The target was a bacterial DNA-binding protein, and the binder a nanobody. The site combined a largely nonpolar helical surface with neighbouring strands and loops, where exposed backbone offered hydrogen bonds.

Target sequence: MNKLRVVIDTNILVSSILIQSSLPDIAFKAARKNGIILLSDVTSQELQEVLTRSKFDQYISLDIRYQFLTKIKLESEQIFISELIKECRDPKDNKFLEVAVNGNATYIITGDKDLLELHPFRGISILTPRQFLELIGEAQP

Starting nanobody: QVQLQESGGGLVQAGGSLRLSCAASGSIANANKLTWYRQAPGKQREWVATMFSDGVLEYASSVEGRFTLSRDNAKNTVYLQMNSLKPEDTAVYYCNLVYRVNMYWGQGTQVTVSS

Predicted complex (target, then binder):
């Protein structure tokens, strides 16, 4: 399997479901099409916690949000975290580096400046959605 | 389809040098990144060094100062110059190339460093 291995920041995934055809949505779909999305228990739990908040009820039904959660968990590779990472100024962001390192990620897609400042990290490219799309040359197939 | 083939491995005494080559069947000029990994028996694959498209070079702390990446675009080849080799450098070395949506791996070349 010689597919790209991609970690996606929780906020990018949330943005992709909220705003169809946004840069986060296009990047998410390109990552799904051309690679495998990596999750850990921690990043999976964070995504579920955020997407099930009642504030999103007015935008997207809870049923649709659970369908998204189910689909992404089924399509993603679950990564066991054996090496912990303490590089981010905000410790809450270390979980994405941990997934990427332990899962041999090619890319991390994020809008978080603390993460972006660490690029490159152990051969992993840390990019915004726009930078990711430009780098892979993704036009629509 | 790009095929990668590593060469230059072998048996060398500690303190010696080897130059690994990774020859590509297609152009490497616009590769997003070119990476060497290594894997010792019974251990997980370890990142060694990466050359990024903007020319940035990154090395693992265990090899920094001893290993040097370079490339020859005319020959579609990436090199890893390994100096001051230690027994713990013993591994199969793999070349990896990422180009747009595609990732390619070589078959590996054995490096053995005797004490």
């Amino acid at each position: 399997m010689n597919k790209l291995r991609v970690v996606i920041d929780t906020n990018i995934l949330v943005s992709s479901i909220l705003i169809q055809s946004s840069l986060p949505d296009i990047a998410f779909k390109a990552a799904r099409k051309n690679g495998i999305i990596l999750l850990s228990d921690v990043t999976s739990q964070e995504l579920q916690e955020v997407l099930t908040r009642s504030k999103f009820d007015q935008y997207i039904s809870l049923d649709i949000r659970y369908q998204f959660l189910t689909k992404i968990k089924l399509e993603s590779e679950q990564i066991f975290i054996s090496e912990l990472i303490k590089e981010c100024r905000d410790p809450k962001d270390n979980k994405f580096l941990e997934v990427a390192v332990n899962g041999n990620a090619t890319y991390i897609i994020t809008g978080d400046k603390d993460l972006l400042e660490l690029h490159p990290f152990r051969g992993i490219s840390i990019l915004t959605p726009r930078q990711f799309l430009e780098l892979i040359g993704e036009a629509q197939p | 389809q790009v095929q990668l083939q590593e060469s230059g491995g072998g048996l060398v005494q500690a303190g010696g040098s080897l130059r690994l080559s990774c020859a590509a069947s297609g152009s490497i000029a616009n590769a997003n990144k070119l990476t060497w990994y290594r894997q010792a028996p019974g251990k997980q694959r370890e990142w060694v060094a990466t050359m990024f498209s903007d020319g940035v070079l990154e090395y693992a702390s265990s090899v920094e100062g001893r290993f040097t990446l370079s490339r020859d675009n005319a020959k579609n080849t990436v090199y890893l110059q390994m100096n001051s080799l230690k027994p713990e450098d013993t591994a199969v070395y793999y070349c990896n190339l990422v180009y747009r949506v595609n990732m390619y791996w070589g078959q590996g070349t054995q490096v053995t460093v005797s004490s």

All structures and binding outcomes here were predicted by computer, and none was measured. Numbering runs sequentially along each chain, not by an antibody scheme. Each round mutated the incumbent, the best nanobody so far.

## Round 1: K33Q

K33Q, in CDR1, left predicted binding essentially unchanged and was not kept. Glutamine preserved lysine's hydrogen bonds to target S125 and the G123 backbone but lost target T106. Binder F52 gained packing against target S125, perhaps compensating.

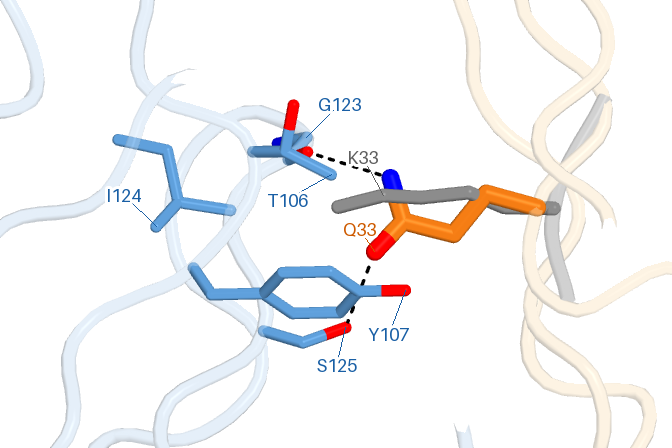
K33Q near target T106, G123 and S125, with the old side chain gray, the new one orange and target residues blue. Each close-up shows one of several predicted models, with close polar atoms joined by dashes; the text goes by what most predictions agree on, which may be fewer bonds.

## Round 2: N32E

N32E, also in CDR1, was expected to hurt. Asparagine had hydrogen-bonded to target Y107 and the L135 backbone. Glutamate bonded to target S125 instead and merely rested against L135, plausibly because a carboxylate cannot donate a hydrogen bond to a backbone carbonyl.

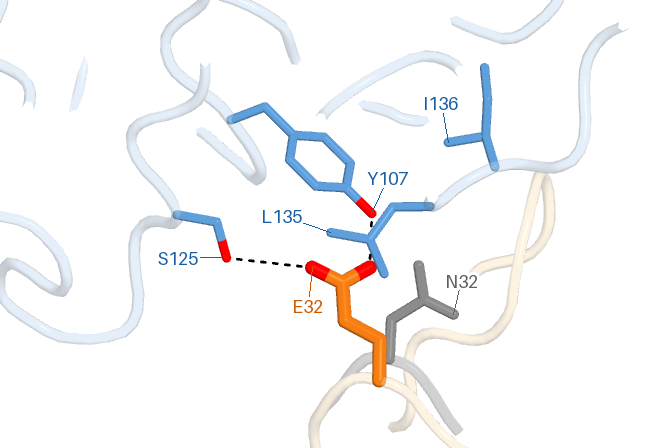
N32E beside target Y107, S125 and L135.

## Round 3: V56A/E58L/R100F

Predicted binding fell sharply with V56A/E58L/R100F, spanning CDR2 and CDR3, and no reliable complex emerged. Binder V56 had only grazed target P120, and R100 had lain against target I136. Leucine could not reproduce E58's hydrogen bonds to the backbone of target R122 and G123, a likely cost, though not one tested alone.

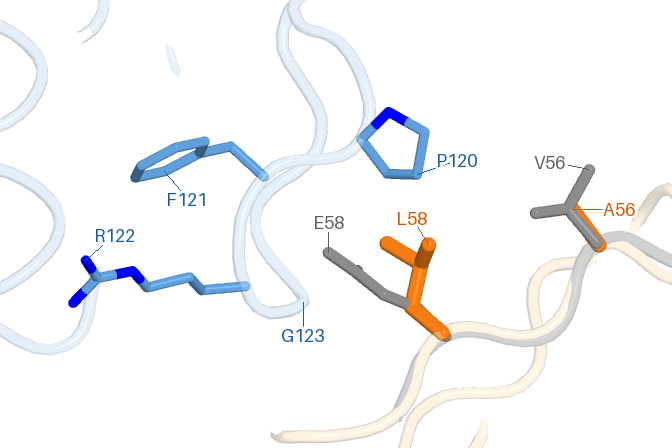
E58L and V56A laid onto the incumbent's pose, near target P120, F121, R122 and G123.

## Round 4: T50I/F52V/M103L

T50I/F52V/M103L was expected to hurt greatly. In CDR2, T50 had contacted target G123, and F52 both P120 and G123; in CDR3, M103 had met target N2. The variant could not be placed with confidence, and no single mutation could be blamed.

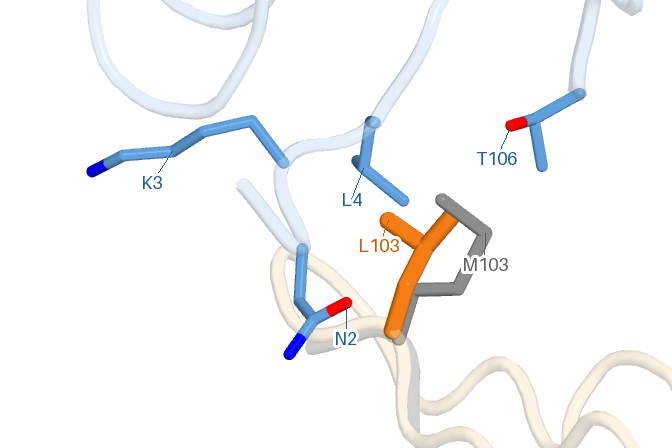
M103L laid onto the incumbent's pose, near target N2, K3 and L4.

## Round 5: V101T

V101T, in CDR3, greatly reduced predicted binding and left the pose uncertain. Valine had nestled against target N34 and I136. Threonine has nearly the same shape but replaces a methyl with a hydroxyl, which probably suited this partly nonpolar surface poorly.

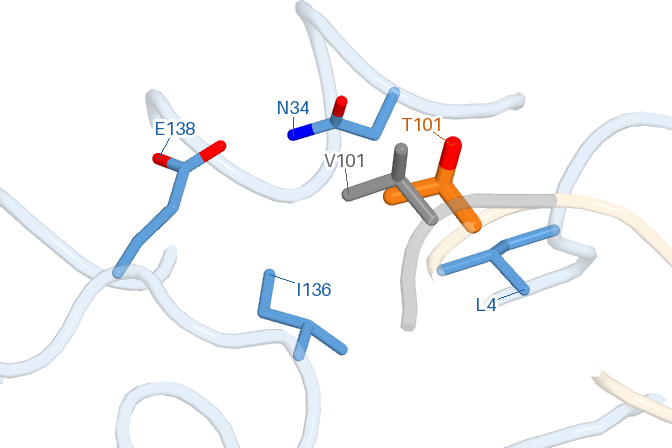
V101T among target L4, N34 and I136.

## Round 6: N102M

N102M, in CDR3, improved predicted binding and was carried forward. Asparagine had made no lasting target contact, and methionine only brushed target N2, so the contacts did little to explain the gain.

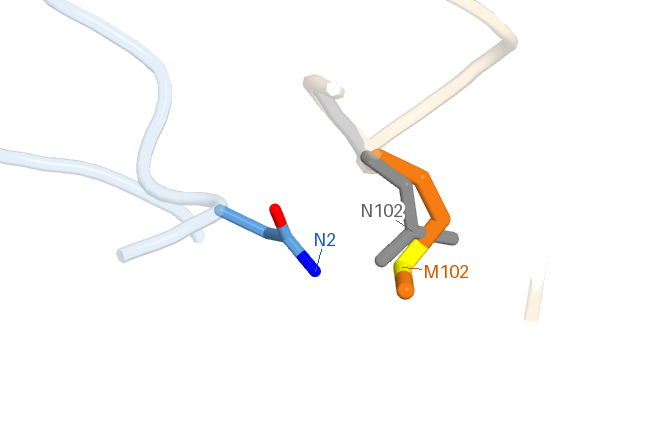
N102M beside target N2.

## Round 7: R100I

With R100I, predicted binding was greatly reduced. Arginine had lain against target I136, whereas the variant had no dependable pose. A short, branched side chain apparently could not replace a long, flexible, charged one, even beside a nonpolar partner.

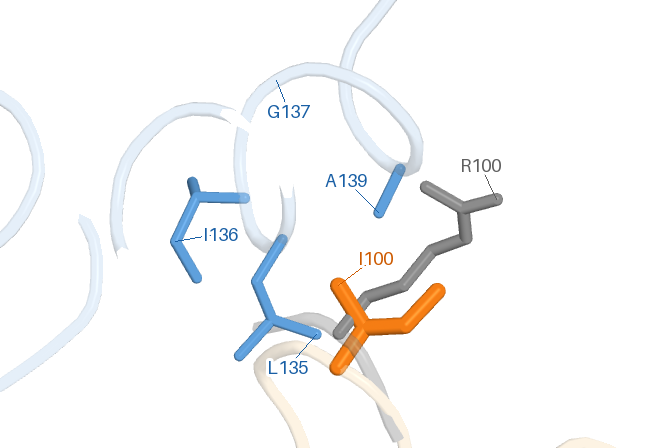
R100I near target L135, I136 and G137.

## Round 8: N32D

N32D reduced predicted binding. Aspartate hydrogen-bonded to target Y107 and touched L135, but lost the bond to the L135 backbone, again suggesting a need for asparagine's donor group. Binder K33 and R100 also lost their packing against target T106 and I136, respectively.

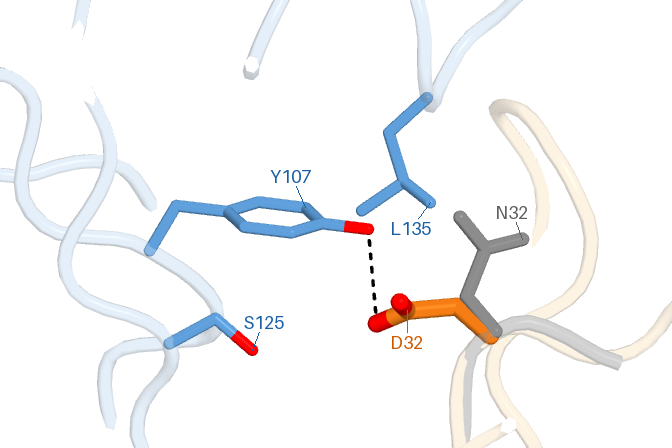
N32D beside target Y107, S125 and L135.

## Round 9: V101L

V101L was expected to hurt severely. Leucine kept valine's contacts with target N34 and I136 and added L4, but binder N32 lost its bond to the target L135 backbone. Leucine's shape may have shifted the binder, although the contacts hardly explained so large a penalty.

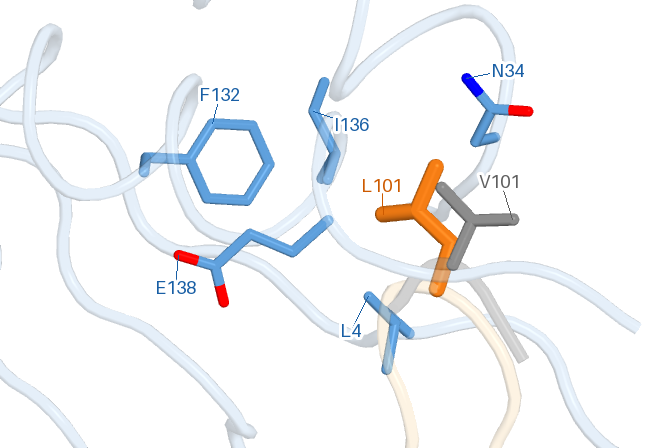
V101L among target L4, N34, F132 and I136.

## Round 10: F52M

Predicted binding was reduced by F52M. Methionine touched target P120 and G123 just as phenylalanine had. The partners were thus unchanged, but a flat, rigid ring may have covered this loop better than a flexible chain.

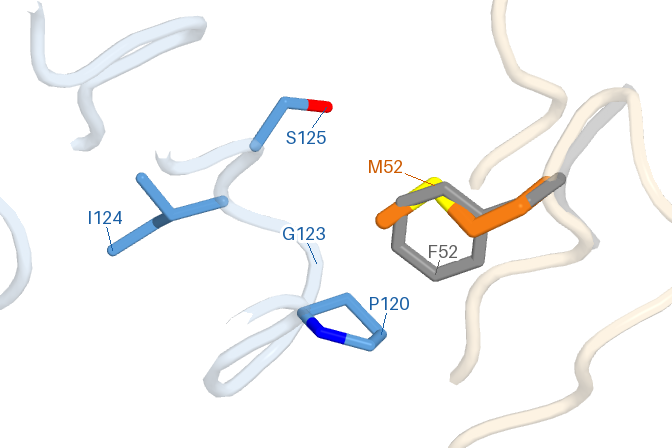
F52M beside target P120, G123 and S125.

## Round 11: R100K

R100K made little difference to predicted binding and was not adopted. Lysine retained the contact with target I136, though binder K33 stopped packing against target T106. Set beside isoleucine, this suggested that length, positive charge or both mattered here.

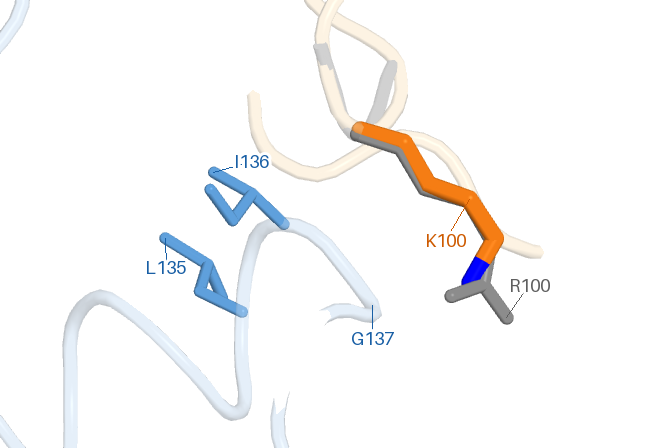
R100K near target L135, I136 and G137.

## Round 12: N32T

N32T was expected to hurt. Threonine touched target L135 without bonding to its backbone, and binder K33 lost its packing against target T106. Since threonine is neutral, charge alone could not explain the results at this position; asparagine's amide probably supplied both a donor and suitable reach.

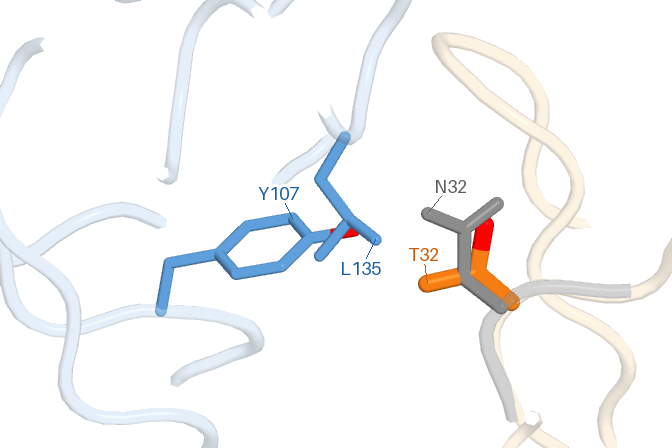
N32T beside target Y107 and L135.

## Round 13: K33Q/V101W/M103L

K33Q/V101W/M103L improved predicted binding, and all three mutations entered the incumbent. Where valine had met only target N34 and I136, tryptophan also reached L4, A30, A31 and F132. L103 kept methionine's contact with target N2 and added K3. The backbones of W101 and L103 hydrogen-bonded to those of target L4 and N2, respectively, while binder R100 left target I136. Q33 repeated the contact changes of round 1.

K33Q alone had been neutral, so the CDR3 pair probably supplied the gain, though neither was isolated. A broad indole ring may have spanned the helical surface in a way that leucine at 101 could not.

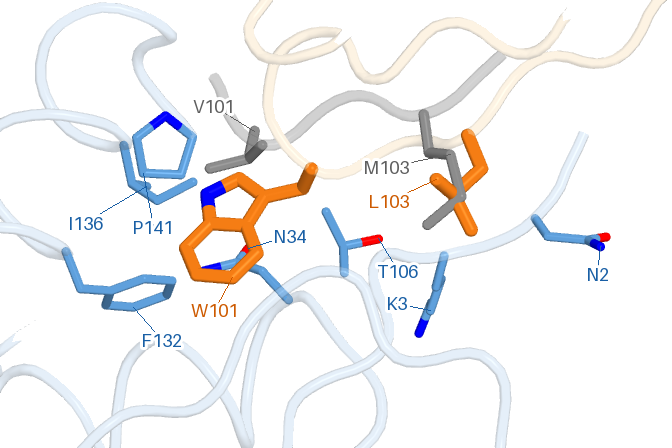
V101W and M103L among target N2, K3, N34, F132 and I136.

## Round 14: F52G/V98I/L103S

F52G/V98I/L103S greatly reduced predicted binding. Glycine gave up phenylalanine's contacts with target P120, G123 and S125. Serine kept the backbone bond to target N2 but lost leucine's packing against N2 and K3. In CDR3, I98 added target L4 to valine's contact with T106. Lost packing was a plausible cause, but crowding at 98 could also have contributed.

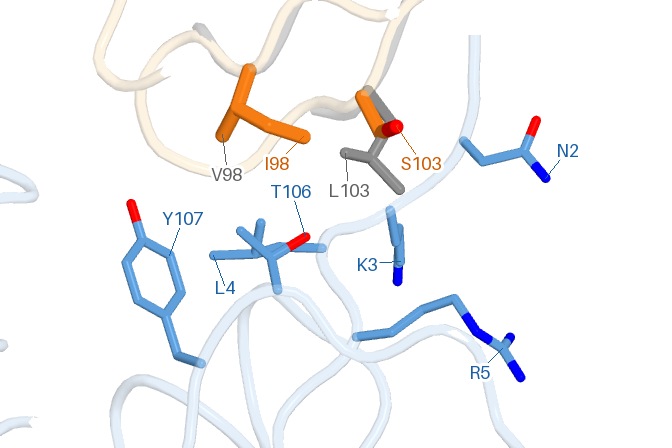
L103S and V98I near target N2, K3, L4 and T106.

## Round 15: N32D/E58I/L103F

N32D/E58I/L103F was expected to hurt badly, and its placement was unresolved. Binder N32 had been only lightly touching target Y107 and L135, though aspartate had been unfavorable before. Isoleucine removed the E58 carboxylate, partner to the backbone of target R122 and G123, and phenylalanine added bulk where L103 had met target N2 and K3. Any of these might have mattered.

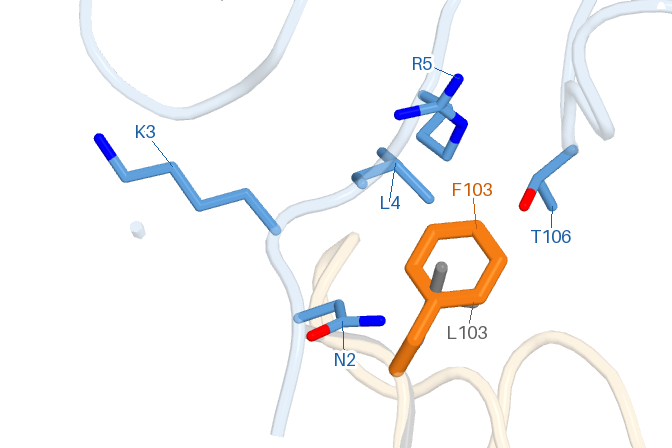
L103F laid onto the incumbent's pose, near target N2, K3 and L4.

## Round 16: R100I

R100I, now made beside W101, again reduced predicted binding greatly. In this incumbent, arginine lay against target A139 and hydrogen-bonded to its backbone. Isoleucine kept only the packing, consistent with a preference for a long side chain with a donor at its tip.

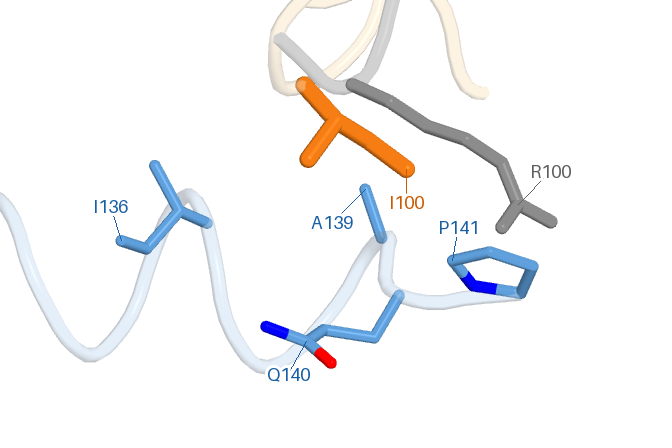
R100I near target I136, A139 and Q140.

## Round 17: V98A

V98A was expected to help and was kept. Valine had pressed against target T106, whereas alanine only skimmed L4 and T106. The smaller side chain may have let neighbouring residues settle more closely onto the target.

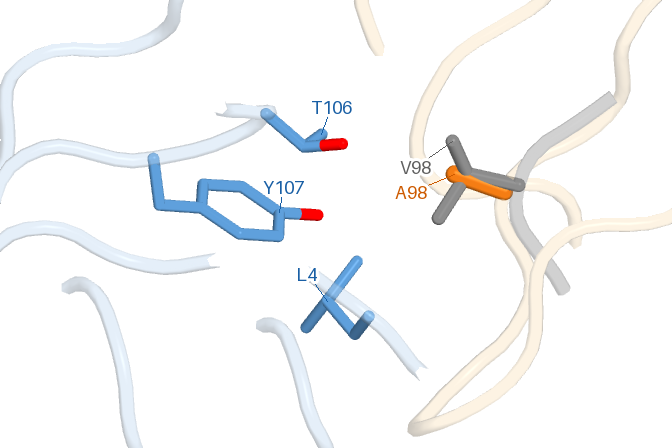
V98A beside target L4, T106 and Y107.

## The resulting design

The best design carried K33Q/V98A/V101W/N102M/M103L. Its interface was modelled with confidence, and its predicted binding was far better than at the start.

Final nanobody: QVQLQESGGGLVQAGGSLRLSCAASGSIANANQLTWYRQAPGKQREWVATMFSDGVLEYASSVEGRFTLSRDNAKNTVYLQMNSLKPEDTAVYYCNLAYRWMLYWGQGTQVTVSS

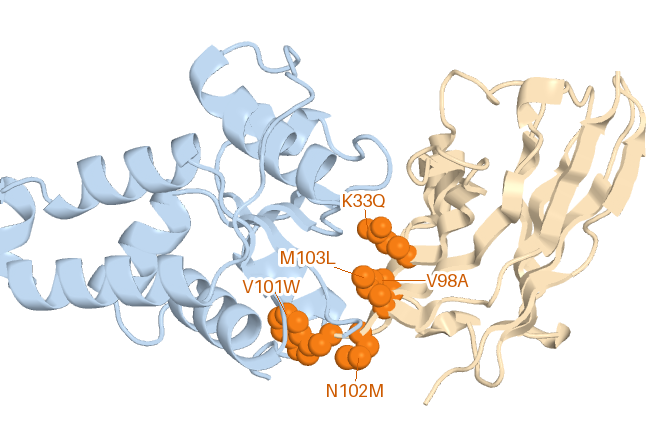
The final complex, with the target pale blue, the binder pale orange and side chains that differ from the start as orange spheres.

In CDR3, the predictions favored tryptophan at 101 across the target's helical surface, together with leucine at 103 beside its N-terminus, both making backbone hydrogen bonds. They also favored a small residue at 98, methionine at 102, and a long, positive side chain at 100, where arginine finally formed a salt bridge with target E138.

In CDR1, they preferred asparagine at 32, bonded to the target L135 backbone, and accepted lysine or glutamine at 33. The target loop from P120 to G123 was held by the binder's aromatic F52 and hydrogen-bonding E58, supported by W47, T50 and V56, although E58 was never changed alone.

The predictions argued against acidic residues or threonine at 32, methionine at 52, isoleucine at 100, and threonine or leucine at 101. Hydrophobicity alone was a poor guide: the favored designs paired well-fitted nonpolar side chains with hydrogen bonds to the target's exposed backbone.